The target is a tetratricopeptide repeat protein from Capnocytophaga, possibly a single domain of it: MLRFCLLCCLIPLFVHGQSVEEIRKAYTSASTTKEHTAQFYQLMQGVSTNTPLLQAYKGAALMMYAKQSGKLRQSLKEGKALIESAIEKEPENIELRMVRLSVQEHLPKIVPYRSDIEEDRKYIHEHIAQQPQPLKKYIENYFKDK

The starting binder is a 78-residue minibinder: ELEKLMKKLRKVFKGNPEKMRALEYVENFINKLIEEGKDEEAEKLIKEIQEPMKKYKNGEIDEEDLYYEIMKSYLKYQ

Predicted structure:
Amino acid sequence: MLRFCLLCCLIPLFVHGQSVEEIRKAYTSASTTKEHTAQFYQLMQGVSTNTPLLQAYKGAALMMYAKQSGKLRQSLKEGKALIESAIEKEPENIELRMVRLSVQEHLPKIVPYRSDIEEDRKYIHEHIAQQPQPLKKYIENYFKDK
Amino acid sequence: ELEKLMKKLRKVFKGNPEKMRALEYVENFINKLIEEGKDEEAEKLIKEIQEPMKKYKNGEIDEEDLYYEIMKSYLKYQ
Repeated sequence: MLRFCLLCCLIPLFVHGQSVEEIRKAYTSASTTKEHTAQFYQLMQGVSTNTPLLQAYKGAALMMYAKQSGKLRQSLKEGKALIESAIEKEPENIELRMVRLSVQEHLPKIVPYRSDIEEDRKYIHEHIAQQPQPLKKYIENYFKDK
Repeated sequence: ELEKLMKKLRKVFKGNPEKMRALEYVENFINKLIEEGKDEEAEKLIKEIQEPMKKYKNGEIDEEDLYYEIMKSYLKYQ
């Protein structure tokens, strides 16, 4: 009798089991092909956005997938709002700045969301030395061959 | 034809620097198509932008709708 109740409790834990590490891994290649962009989008559809970090990654997924989704305007607007809201909540979170930077650098230039590139590059450059691992290496890898 | 269209579009988006820069990308791409001998593709894209521009001038759509239609048309050729 009690074992079925415990199993129900484990189901919510399993749904929240997707790690930031898994999201970061998928994000590394999310912009490289249409297939990778779609895969990242699908991953983020199953993620609760209860933190600014998860909000920013979901926003990135929406913006990168916007052309393929058939909802270009809606996806770009919603995705931008999620990224900007996340940064407003945690303006000193270097990972959020990297997410915005990567979105603005990889979206087609015709998308009017490119004004923060220099600001975010400067912020990351000034603060990356103080970041703990594994975050520091993850962000450094974004700038490799860039 | 292209010059007249771009002049009209720049007047519409004058107050938005990012959209103004985006118009440069559209103009440069159309010029590149012509330079590469792809005149039919260039003409097609010009016509696709002229249609929402006409609706904008008639008050049927607003500036934001016009911009998204231009973006949508441009992205089809990428």

The site on the target has a helical part, including Lys67, Leu72, Arg73 and Leu76, and a neighboring stretch from Pro108 to Ser115. The binder meets it with its second and fourth helices. All structures and binding effects here are computed, and however believable, none has been measured. Every mutation is in the binder, and each mutant is compared with the parent, the best design so far.

Binder Lys14, in a loop, and Lys57, in helix 3, make no lasting contact with the target. What does Lys14→Glu + Lys57→Glu do?

Prediction: The mutant ranks about the same. Neither glutamate engages the target, so these charges probably lie too far away to matter.

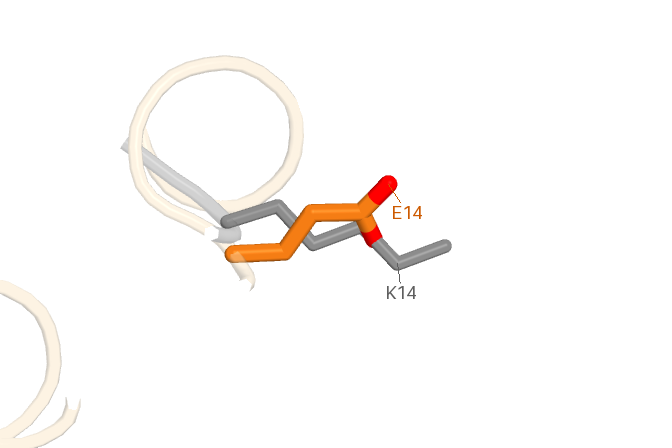
Lys14→Glu has no target residue near enough to draw; close-ups show old side chains in gray, new ones in orange and target residues in blue. Only one of the repeated predictions is pictured each time, with dashes for its possible hydrogen bonds; a bond that most other predictions lack is treated as absent in the text.

Binder Tyr25 lies against target Lys109, Tyr68 against Arg73, and Met71 against Leu72, Leu76, Ile110 and Val111. How does Tyr25→Asn + Tyr68→Phe + Met71→Leu fare?

Prediction: It ranks worse and cannot be placed reliably on the target. Trimming three interface side chains may cost too much packing, but their effects cannot be separated.

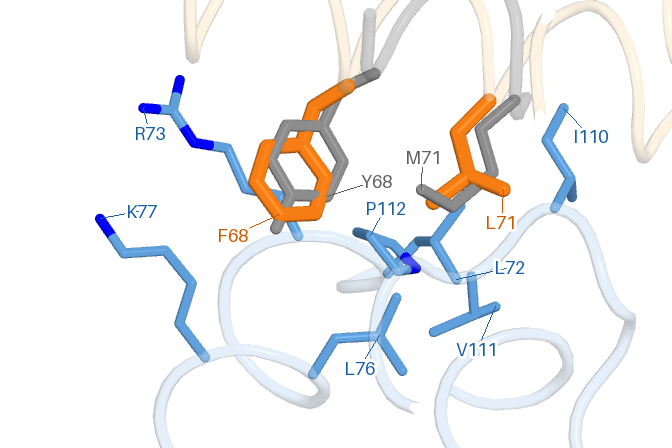
Met71→Leu and Tyr68→Phe, with target Leu72, Arg73, Leu76, Lys77 and Ile110 to Pro112.

Binder Glu18 touches target Pro112 and hydrogen-bonds to the backbone of Arg114 and Ser115, while Met71 sits among hydrophobic target residues. What follows from Glu18→Lys + Met71→Gln?

Prediction: Predicted affinity is far lower, and the binding arrangement is uncertain. Lysine cannot accept hydrogen bonds as glutamate does, and glutamine brings a polar amide into greasy surroundings. Either could contribute.

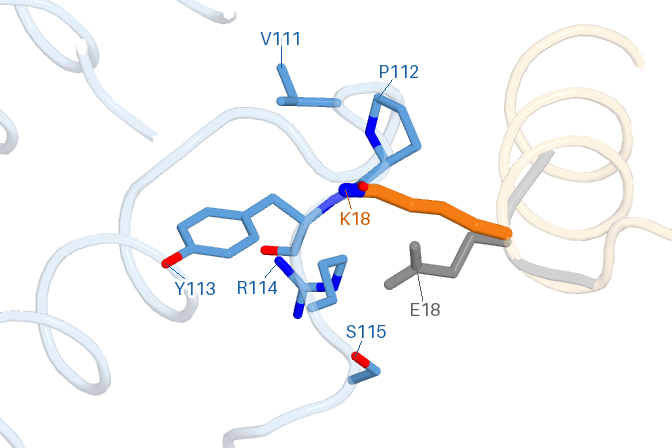
Glu18→Lys, overlaid on the parent's pose, with target Val111 to Ser115.

Binder Asp65 forms a salt bridge with target Arg73, and Tyr68 leans on the same arginine. What about Asp65→Trp + Tyr68→Asp?

Prediction: This mutant is predicted to bind worse, with no dependable model of the complex. Moving the acid one helical turn and reversing its order with the aromatic ring apparently fails to replace the original support for Arg73.

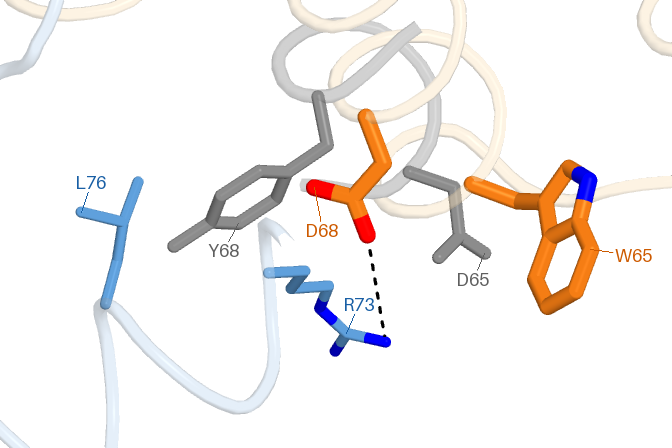
Asp65→Trp and Tyr68→Asp, with target Arg73 and Leu76.

Binder Glu64 rests against target Arg73, and binder Lys72 against target Leu72. How does Glu64→Asp + Lys72→Glu compare?

Prediction: The ranking is essentially unchanged, and the parent stays. Asp64 only grazes target Lys77, while Glu72 keeps the Leu72 contact. That contact probably uses the side chain's carbon stem, whatever the charge at its tip.

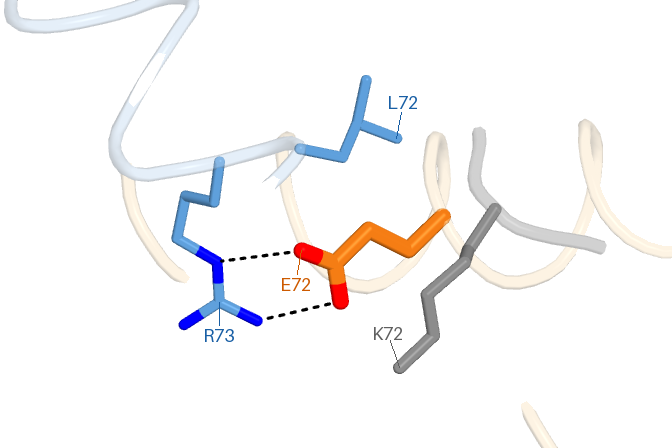
Lys72→Glu, with target Leu72 and Arg73.

Binder Tyr25 touches target Lys109, Asp65 pairs with Arg73, and Lys72 meets Leu72. What is the effect of Tyr25→Phe + Asp65→Phe + Lys72→Arg?

Prediction: It ranks worse, and its position on the target is unresolved. Phenylalanine cannot form the salt bridge, which is a plausible cause, though the other two mutations may share the blame.

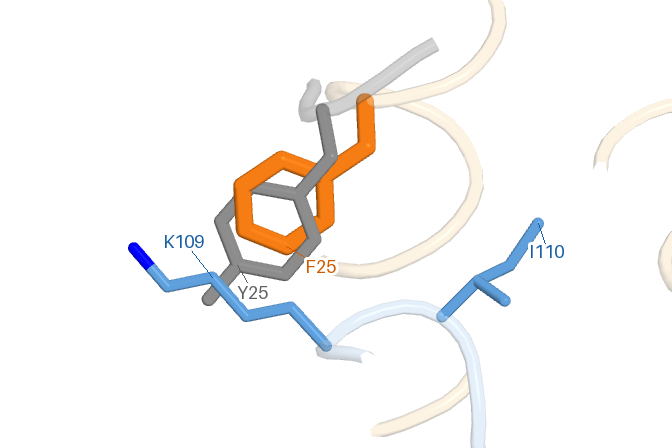
Tyr25→Phe, with target Lys109 and Ile110.

Binder Ile49, in helix 3, has no stable target contact, and Tyr68 lies against target Arg73. What does Ile49→Val + Tyr68→Trp do?

Prediction: Predicted affinity is higher, and this mutant becomes the parent. Trp68 spans target Leu72, Arg73 and Leu76, while Val49 stays off the interface. Binder Tyr25 now reaches Ile110 and Gln78 gains a backbone hydrogen bond with target Lys67, although Glu18 and Tyr67 lose their hydrogen bonds to the target. The broad indole likely suits a patch of leucines beside an arginine, but Val49 may also contribute.

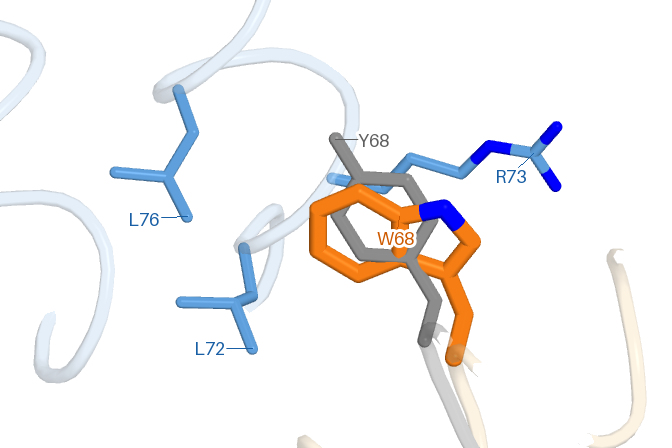
Tyr68→Trp, with target Leu72, Arg73 and Leu76.

Binder Ile46, in helix 3, makes no regular target contact, and Tyr74 sits against target Ile110. How does Ile46→Phe + Tyr74→His fare?

Prediction: It ranks far worse, and no trustworthy placement emerges. A bulky phenylalanine might disturb the binder's own packing, but this pair cannot separate that from the change beside Ile110.

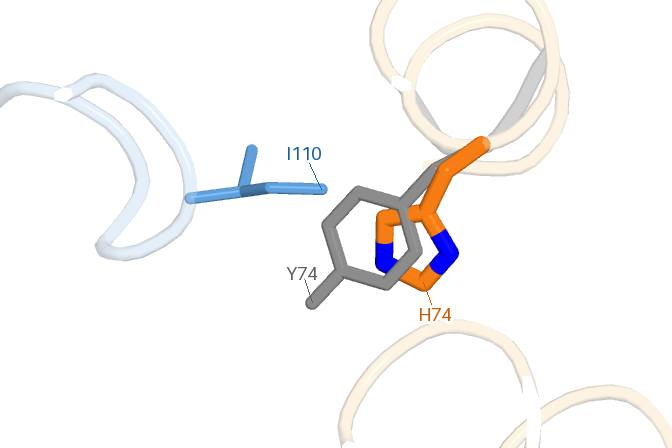
Tyr74→His, with target Ile110.

Neither binder Glu35, in helix 2, nor Asp39, in helix 3, consistently touches the target. What happens with Glu35→Ala + Asp39→Tyr?

Prediction: The mutant is predicted to bind far worse, and its docking is uncertain. Target contacts do not explain this; the acids may help maintain the binder's fold.

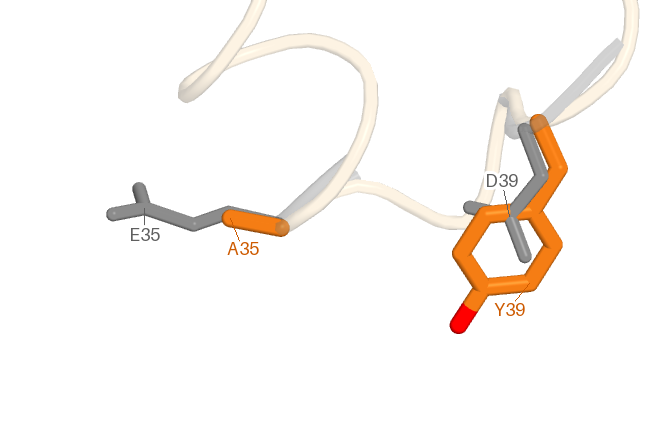
Glu35→Ala and Asp39→Tyr, overlaid on the parent's pose, with no target residue near enough to draw.

Binder Ala22 touches target Ile110, Met71 now meets Ile110 and Val111, and Lys72 just brushes Leu72. What comes of Ala22→Leu + Met71→Phe + Lys72→Tyr?

Prediction: Far lower predicted affinity results, without a reliable structure for the complex. All three side chains become bulkier, so crowding is a reasonable guess.

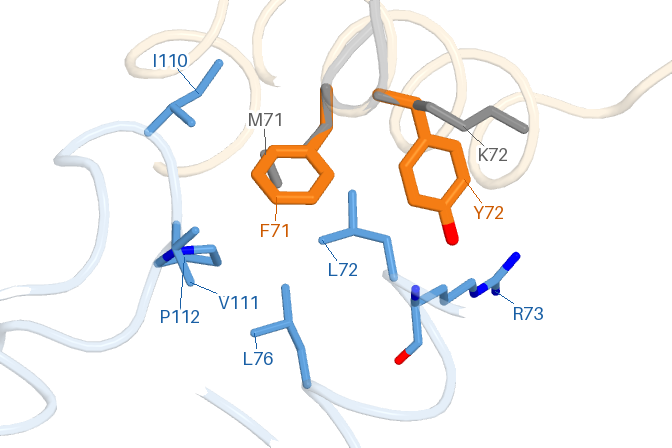
Met71→Phe and Lys72→Tyr, overlaid on the parent's pose, with target Leu72, Arg73, Leu76 and Ile110 to Pro112.

Binder Glu35 is off the interface, and Tyr74 contacts target Ile110. How does Glu35→Ala + Tyr74→His compare?

Prediction: It ranks worse. His74 keeps the Ile110 contact, and Ala35 stays clear of the target. Binder Val26 reaches Ile110, and Glu18 and Tyr67 hydrogen-bond to Ser115 and the Ile110 backbone, respectively. However, Tyr25 leaves Ile110, Trp68 leaves Leu72, and Gln78 loses its bond to Lys67. Both mutants carrying Ala35 have lost ground, which casts suspicion on it without isolating it.

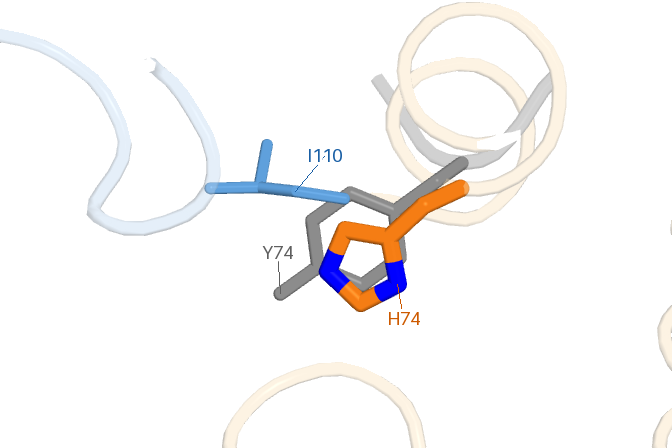
Tyr74→His, beside target Ile110.

Binder Phe29 and Ile34, in helix 2, have no lasting target contacts, while Tyr74 touches target Ile110. What about Phe29→Leu + Ile34→Arg + Tyr74→His?

Prediction: This mutant is predicted to bind better and is the new parent. His74 holds Ile110, and Leu29 and Arg34 remain off the interface. Binder Met71 extends to Pro112, while the Trp68 contact with Leu72 and the Gln78 bond to Lys67 disappear. His74 has now appeared in both better and worse mutants, so its companions seem to matter, perhaps by changing how the helices settle together.

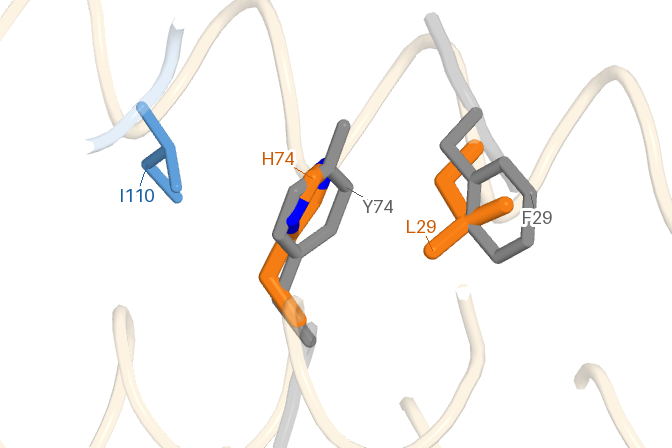
Tyr74→His and Phe29→Leu, with target Ile110.

Binder Glu18 rests on target Pro112, and Met71 covers Ile110, Val111 and Pro112. What does Glu18→Arg + Met71→Leu do?

Prediction: Predicted affinity is about level, so the parent is kept. Arg18 still touches Pro112, and Leu71 retains only Ile110. Leucine seems an adequate hydrophobic substitute here, and position 18 evidently need not be acidic in this background.

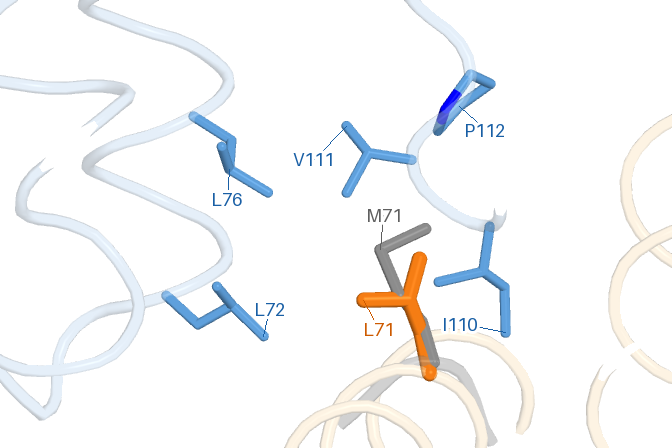
Met71→Leu, with target Leu72, Leu76 and Ile110 to Pro112.

Binder Glu18 meets target Pro112, Glu64 grazes Arg73, and Met71 lies along Ile110 to Pro112. How does Glu18→Ala + Glu64→Asp + Met71→Asp fare?

Prediction: It ranks far worse, and the model cannot settle on a placement. Asp64 was tolerated in an earlier pair. Burying a charge against hydrophobic residues makes Asp71 the likeliest cause, though Ala18 may add to it.

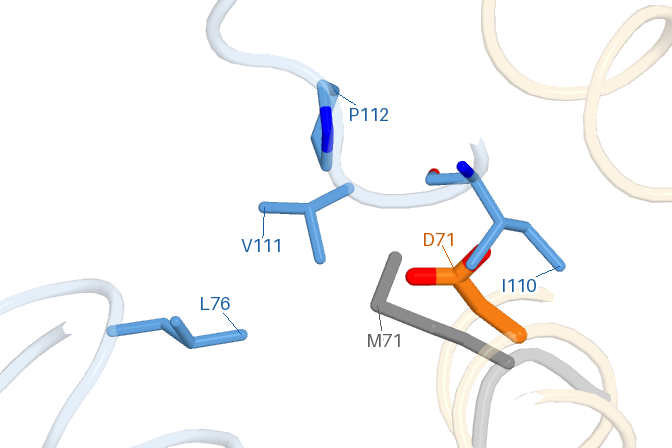
Met71→Asp, overlaid on the parent's pose, with target Leu76 and Ile110 to Pro112.

Binder Glu18 contacts target Pro112, and Tyr25 lies against Lys109 and Ile110. What follows from Glu18→Asp + Tyr25→Gln?

Prediction: The mutant ranks better and takes over as parent. Both new residues keep the old contacts. Binder Arg21 gains a hydrogen bond to the Lys109 backbone, though it also approaches the like-charged Arg114. The smaller side chains may let Arg21 settle against the loop, but neither mutation can be credited alone.

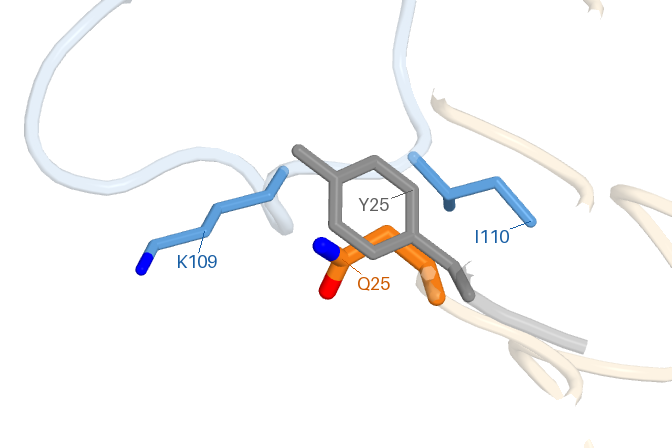
Tyr25→Gln, with target Lys109 and Ile110.

Binder Asp65 forms its salt bridge with target Arg73. Leu75 touches target Leu72, Pro108 and Ile110 and makes a backbone hydrogen bond with Lys67. What is the effect of Asp65→Thr + Leu75→Ile?

Prediction: Predicted affinity is far lower. Thr65 only skims Arg73, and Ile75 keeps the hydrophobic contacts and touches Lys67 without the hydrogen bond. Losing these polar interactions probably matters, and both new residues are β-branched, which suits a helix less well.

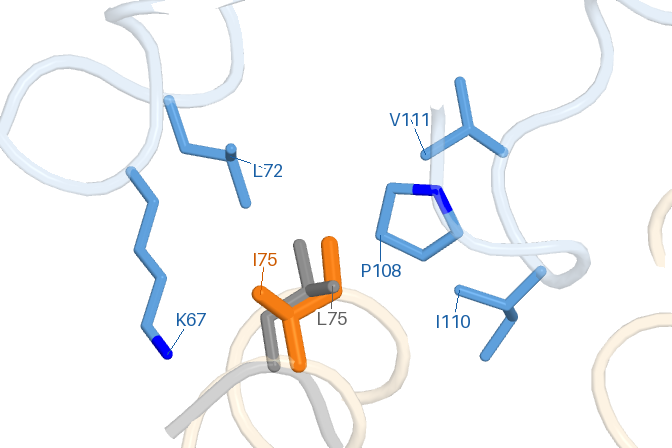
Leu75→Ile, with target Lys67, Leu72, Pro108, Ile110 and Val111.

The best design carries Glu18→Asp + Tyr25→Gln + Phe29→Leu + Ile34→Arg + Ile49→Val + Tyr68→Trp + Tyr74→His. It ranks far better than the start, and its interface is modelled with confidence: ELEKLMKKLRKVFKGNPDKMRALEQVENLINKLREEGKDEEAEKLIKEVQEPMKKYKNGEIDEEDLYWEIMKSHLKYQ

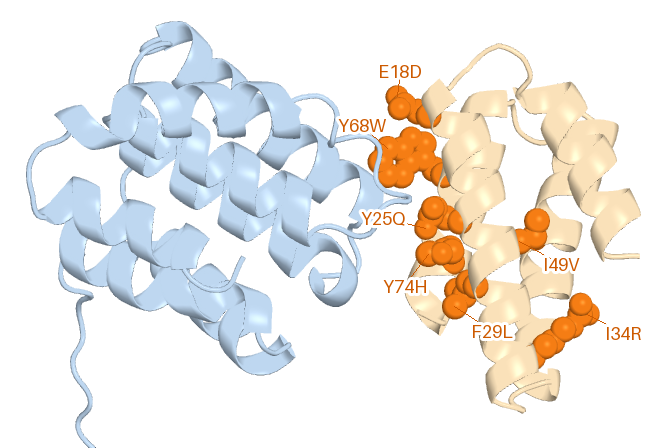
The final complex, with the target pale blue, the binder pale orange and side chains that differ from the start as orange spheres.

The predictions favor a binder that covers the target's Pro108 to Pro112 loop while holding the helix around Arg73. On the helical side, they favor Asp65 for the salt bridge and a broad aromatic, Trp68, which ends up against target Arg73, Leu76 and Lys77. Leu75 links the two parts of the site. Position 71 suits a flexible or aliphatic hydrophobic residue, methionine or leucine. Target Ile110 is further enclosed by small Ala22, Gln25 and the His74 ring, with binder Asp18 and Tyr67 at Pro112 and Arg21 bonding to the loop's backbone.

Since all mutations came in combinations, the warnings are inferences. The predictions discourage removing the acid at binder position 65, putting a polar or charged residue at 71, adding bulk at 22, 71 and 72 together, and β-branching at 75. Charge reversals at 14, 57 and 72 appear tolerated, but mutants altering Glu35, Asp39 or Ile46 rank worse, so a position away from the target is not necessarily free to change.